Student: The target is a HicA family addiction module toxin from the Terrabacteria group: MAQRPKRATGRQLVRALERLGWRVDRTKGSHHIMRHPEFRRTTLSIPVHGNQALPIGTLMNILKDAQVDVERFNELV

The starting nanobody, numbered sequentially, is: QVQLVETGGGLVQPGGSLRLSCTASGFEAKSLLMTWYRQAPGKQRELVAVITMSVDFINYTDSVRGRFTISRDNTKNMVYLQMNSLKPEDTAVYYCNVLTPSSWGQGTQVTVSS

The two are predicted to dock like this:
Amino acid sequence: MAQRPKRATGRQLVRALERLGWRVDRTKGSHHIMRHPEFRRTTLSIPVHGNQALPIGTLMNILKDAQVDVERFNELV
Amino acid sequence: QVQLVETGGGLVQPGGSLRLSCTASGFEAKSLLMTWYRQAPGKQRELVAVITMSVDFINYTDSVRGRFTISRDNTKNMVYLQMNSLKPEDTAVYYCNVLTPSSWGQGTQVTVSS
């Protein structure tokens, strides 16, 4: 049975990804643009809206692009 | 499919050292991150250390920084965790993992006790 992701704000997702080597390259409005030294063709755009949790679909799409499965994500937040 | 085998655990006294090894078979290019996690009884599994294939990025959880060293041998698809100055709070089952696919090995027990 597949795990469901924990609810997370954009800030929580950014911090989780930073633990894995993603770094905020710049911000564009409310979005943090992240890059990784090993996944050089991928950029991530993370909406950060205070304490508002990310929509589940947005979270899942970002995790897919970051190649982080839900189990790993749940252990990082 | 990736298979992970952790070895090197044991019983040591506080202040002692252990070196954990992780052998990954079926390793693929998309496994560019290798990690160590640990799980103490009754606790959630936590990230301990991260290393990238290029070794451009290494990170540790705060409680082990300065005491543990992660390293890798890309020619053997091996990852190591050198654990020095061990404390009772380091007692846990230690697991290595690759980013995907999400699977766990049996882990290796580390026990730090007098």

Tutor: All structures and binding outcomes here are computed predictions, and none has been measured.

Student: Does F57S, in CDR2, make a better or a worse binder?

Tutor: A far worse one, by prediction. F57 rests against the target's R19, L20 and G21, and with serine no reliable complex emerges. A small polar group probably cannot replace the ring's broad surface.

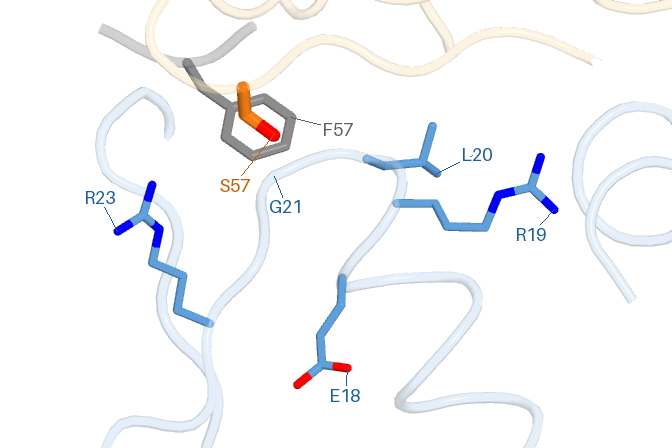
F57S near target R19, L20 and G21, with the old side chain gray, the new one orange and target residues blue. Each close-up shows one of several predicted models, with close polar atoms joined by dashes; the text follows the consensus of the predictions, so the two can differ.

Student: Is binding lost with N97W/L99G, in CDR3?

Tutor: Yes, predicted binding falls sharply, and the nanobody has no convincing placement. N97 lies against target R72, and L99 against target L20 and F39. Tryptophan may crowd the first spot while glycine empties the second, but their effects can't be separated.

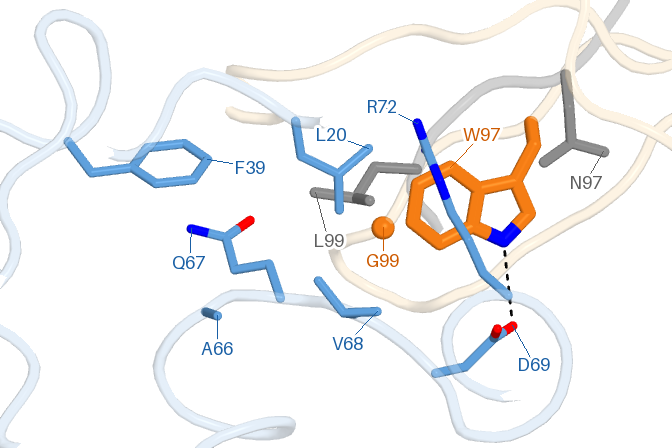
N97W/L99G near target L20, F39 and R72.

Student: With N97R alone, would the complex be more or less stable?

Tutor: Much less stable in the prediction, with no trustworthy pose. A long, positive side chain replaces the asparagine beside target R72, so repulsion or crowding is plausible.

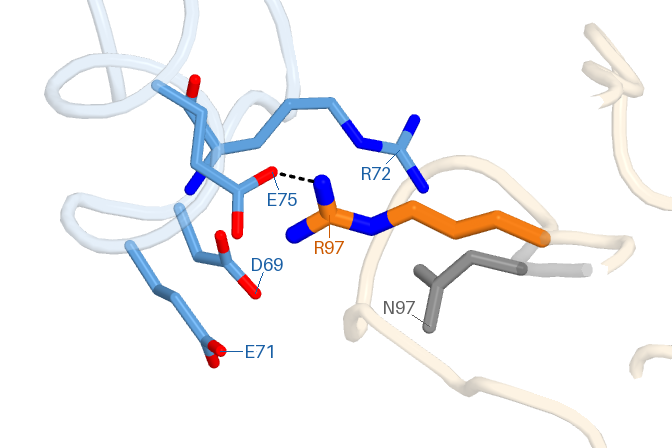
N97R near target D69, E71, R72 and E75.

Student: How does T52N, in CDR2, look for binding?

Tutor: Very poor; predicted binding deteriorates badly. T52 touches and hydrogen-bonds to target E38. Asparagine can also donate hydrogen bonds, yet the binding mode becomes uncertain, perhaps because the amide needs more room.

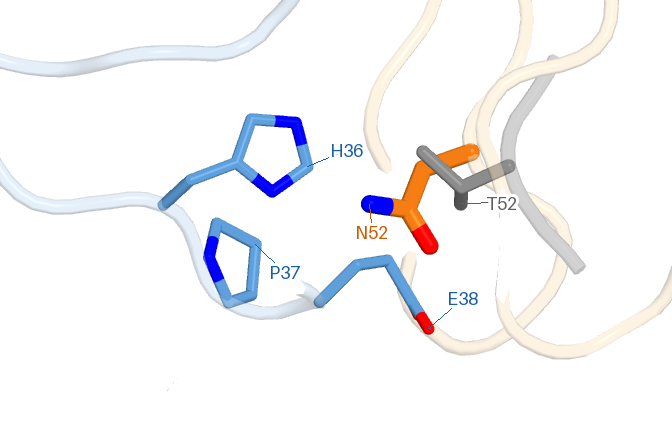
T52N near target H36, P37 and E38.

Student: If the baseline, our best design so far, acquires S102N in CDR3, which way does binding move?

Tutor: Upward, the prediction says, so this becomes the baseline. S102 hydrogen-bonds to target D69, E71 and R72. Asparagine keeps D69 and R72, and its amide can complement both charges. Binder W104 also loses its bond to E71, but binder R45 gains a salt bridge there, and binder T100 bonds to target Q67. The benefit may come from that rearrangement.

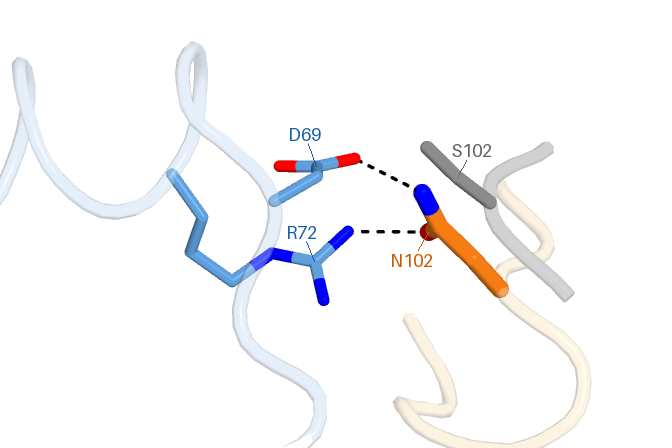
S102N near target D69 and R72, with the old binder laid onto the new pose.

Student: Is the binder better or worse with T52M?

Tutor: Predicted to be far worse. Threonine sits against target E38, whereas methionine yields no dependable complex. Both replacements so far are larger, which suggests a tight space.

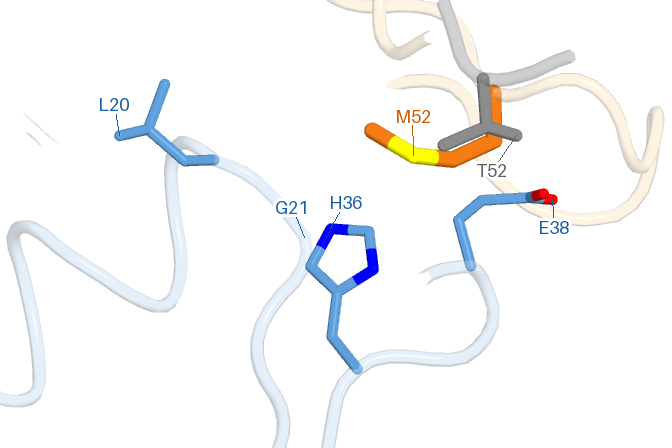
T52M near target L20, G21, H36 and E38.

Student: Does L32N, in CDR1, cost any binding?

Tutor: No, predicted binding is gained, and the edit carries forward. Leucine leans on target F39; the asparagine residue instead hydrogen-bonds to target E38 through its own backbone. Binder S31 and V55 do likewise, and V55 meets target P37. Binder Y37 and F57 let go of target R72 and R19, respectively. The loops seem to settle better around E38.

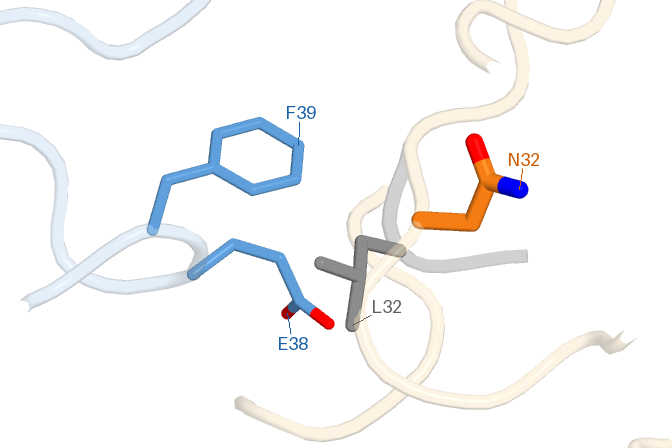
L32N near target E38 and F39.

Student: Would N102D make the complex more or less stable?

Tutor: Far less stable, as modelled. N102 hydrogen-bonds to target D69 and R72. Aspartate forms a salt bridge with R72 but puts a negative charge beside D69, and binder S31 loses its bond to target E38. A neutral group apparently suits this mixed-charge spot better.

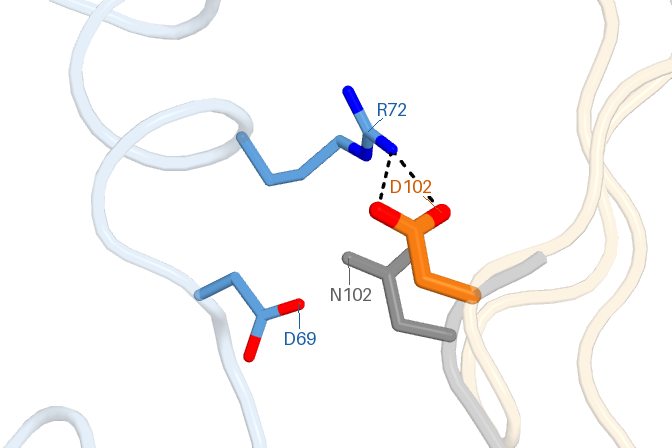
N102D near target D69 and R72.

Student: What is the outlook for N97E/V98Y, in CDR3?

Tutor: Poor; computed binding declines. Position 97 trades its hydrogen bond to target R72 for a salt bridge, and position 98 keeps its backbone bond to R72. Binder S31 again releases target E38. Either edit could be responsible.

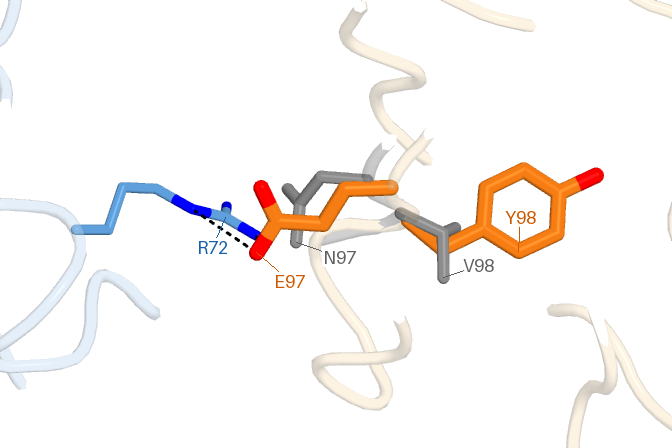
N97E/V98Y near target R72.

Student: And where would N97D by itself move binding?

Tutor: Downward, in the prediction. The hydrogen bond to target R72 again becomes a salt bridge, and binder L99, P101 and W104 pick up contacts. However, binder S31 and N32 lose their bonds to target E38, and binder R45 its bridge to target E71. Those losses may outweigh the new charge pair.

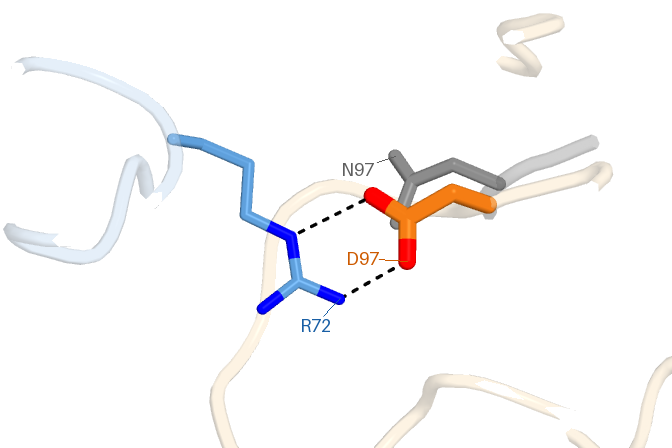
N97D near target R72.

Student: Does T100N, in CDR3, give a better or a worse binder?

Tutor: A much worse one, computationally. T100 hydrogen-bonds to target Q67, which asparagine only grazes. Losing that bond may contribute, though it hardly explains so large a drop.

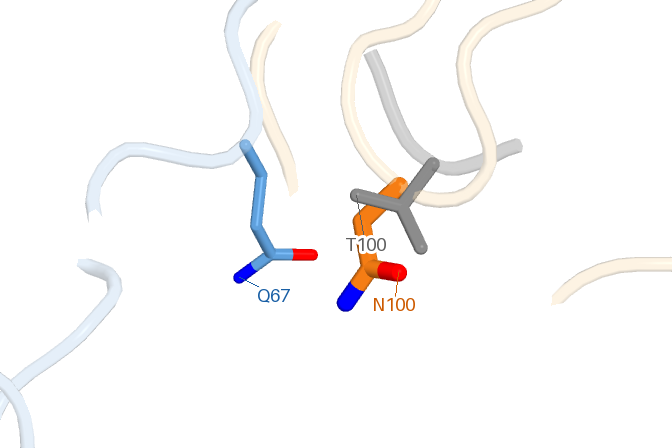
T100N near target Q67.

Student: Does binding suffer with T52H?

Tutor: Yes, predicted binding drops steeply. Histidine puts a rigid ring where threonine meets target E38, and no credible pose results. That again fits a shortage of room.

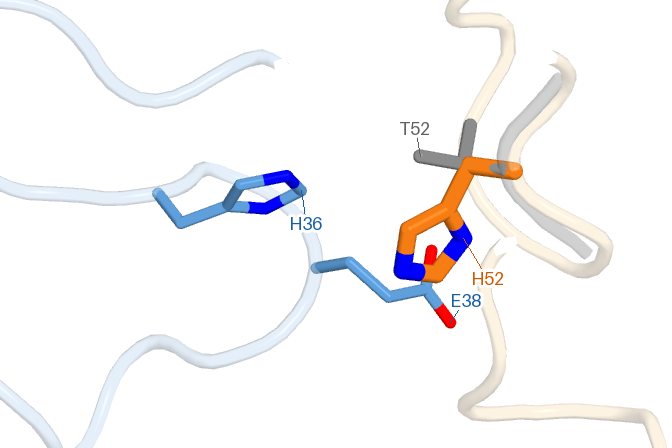
T52H near target H36 and E38, with the variant laid onto the earlier design's pose.

Student: With M53Y in CDR2, is the complex more or less stable?

Tutor: Predicted to be much less stable. Both side chains only brush target E38, but the surroundings change. Binder S31 and N32 lose their bonds to E38, binder V55 leaves target P37, and binder D56 approaches E38, negative against negative. Binder Y37 regains target R72, evidently too little to compensate. The ring may disturb the loops indirectly.

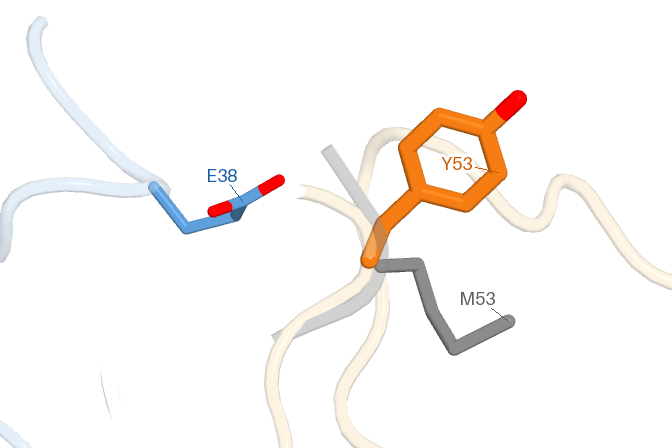
M53Y near target E38.

Student: How does T52G/I58P, in CDR2, look?

Tutor: Promising: predicted binding improves, and both edits join the baseline. Glycine gives up most of threonine's contact with target E38, and position 58 has no lasting target contact before or after. Binder L33 shifts from target L20 to E38 and F39, and binder S31 also reaches F39, while framework Q44 and R45 lose some contact with the target's helix. Glycine may free space and proline may shape the backbone, but neither can be credited alone.

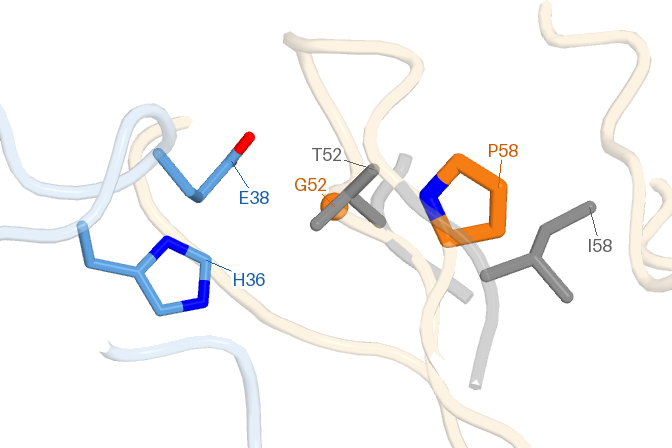
T52G/I58P near target H36 and E38.

Student: Suppose the baseline takes G52N/F57W. Which way does binding go?

Tutor: Far downward, by prediction, with no well-defined complex. G52 has only faint contact with target E38, while F57 now covers target G21, R23 and P37. Both edits add bulk. Asparagine at 52 was already damaging on an earlier baseline, so this says little about tryptophan.

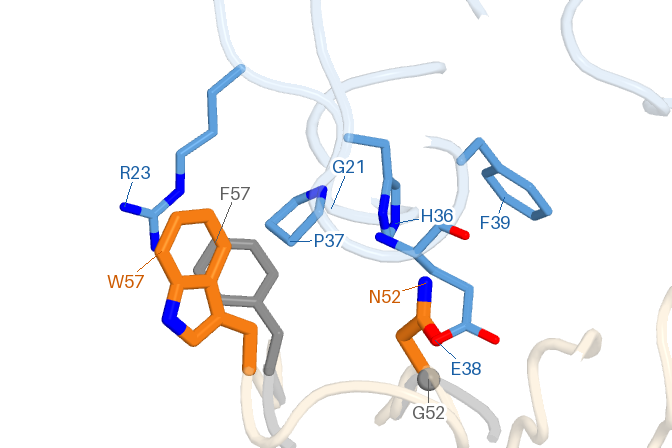
G52N/F57W near target G21, R23, P37 and E38, with the variant laid onto the earlier design's pose.

Student: Is the binder better or worse with N32M/N97D?

Tutor: Far worse, as predicted. Position 32 exchanges its backbone bond to target E38 for contact with target F39, much like the original leucine, and D97 forms a salt bridge with target R72. New contacts appear at target H36, but binder S31, R45 and V55 lose theirs with target F39, E71 and P37, respectively. N97D hurt on its own earlier, so methionine's share is unclear.

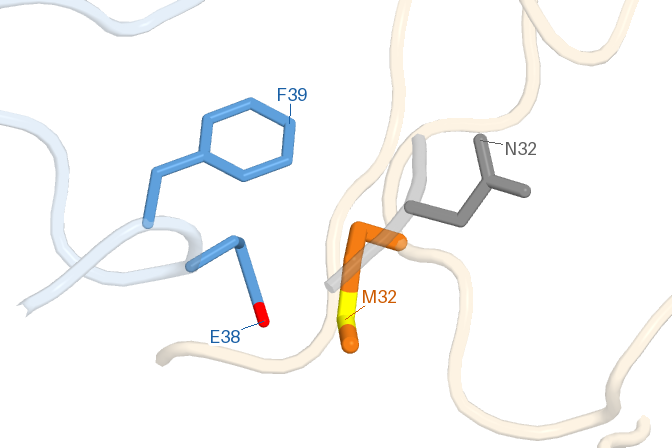
N32M near target E38 and F39.

Student: Is binding lost with N32K?

Tutor: Yes, computed binding declines. Lysine keeps the backbone bond to target E38 but forms no salt bridge with it. Binder S31 leaves target F39, binder T100 switches its bond to the backbone of target Q67, and binder L99 meets target R72. These shifts give no clear cause, though a long side chain may fit this loop less well.

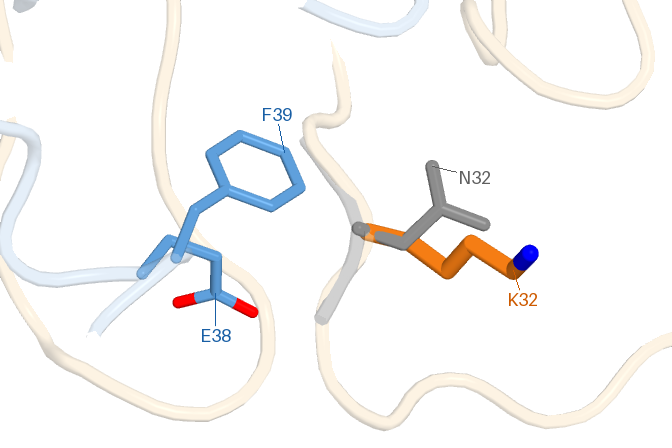
N32K near target E38 and F39.

Student: Would the complex be more or less stable with L99W?

Tutor: More stable in the prediction, making this the baseline. Leucine touches target F39 and Q67. Tryptophan instead lies against target L20, V68 and R72, hydrogen-bonds to the backbone of Q67, and bonds to R72 through its own backbone. Binder T100 loses its bond to Q67, and binder N102 its packing against target D69. The indole's broad face and NH donor probably suit this partly nonpolar patch.

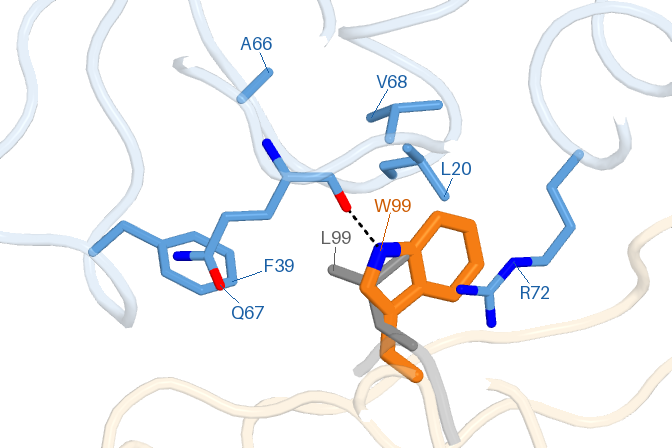
L99W near target L20, Q67, V68 and R72.

Student: How does S31L/N59F, spanning CDR1 and CDR2, look for binding?

Tutor: Very poor; predicted binding collapses, leaving no reliable pose. S31 touches target F39 and bonds to target E38 through its backbone. N59 hydrogen-bonds to target R23 and the backbone of target E18 and R19. Phenylalanine cannot make such side-chain bonds, and leucine may crowd CDR1, but neither edit is isolated.

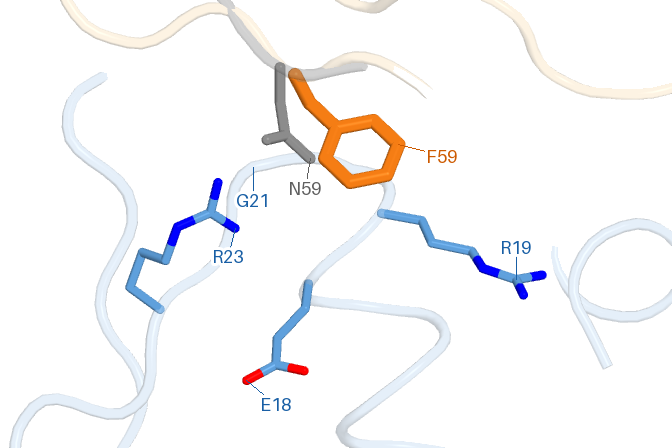
N59F near target E18, R19, G21 and R23.

Student: Which candidate is best overall?

Tutor: The one carrying L32N/T52G/I58P/L99W/S102N, predicted to bind far better than the start, with a confidently modelled interface: QVQLVETGGGLVQPGGSLRLSCTASGFEAKSNLMTWYRQAPGKQRELVAVIGMSVDFPNYTDSVRGRFTISRDNTKNMVYLQMNSLKPEDTAVYYCNVWTPNSWGQGTQVTVSS

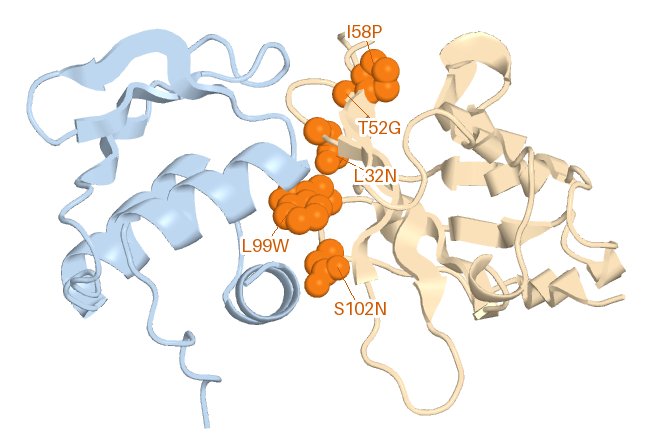
The whole final complex, with the target pale blue, the binder pale orange and side chains that differ from the start as orange spheres.

Student: So what does this target want from a binder?

Tutor: The predictions favor CDR1 and CDR2 wrapped around target E38, with backbone hydrogen bonds from binder positions 31, 32, 53, 54 and 55, and binder S31 and L33 against target F39. That goes with asparagine at 32 and a small residue at 52, best as glycine paired with proline at 58. Nearby, they favor keeping the F57 ring over target G21 and P37, and polar N59 beside target E18, R19 and R23.

In CDR3, they favor tryptophan at 99 against target L20, V68 and R72, threonine at 100, and neutral asparagines at 97 and 102 bonding to R72. In the framework, which no candidate varies, R45 pairs with target E71 and E75, and L47 rests on target R19 and L76.

They disfavor anything larger than threonine at 52, tyrosine at 53, serine at 57, lysine at 32, and charges at 97 or 102. Every candidate that adds a salt bridge to target R72 is predicted to bind worse, so a tempting charge pair has to be weighed against what shifts elsewhere.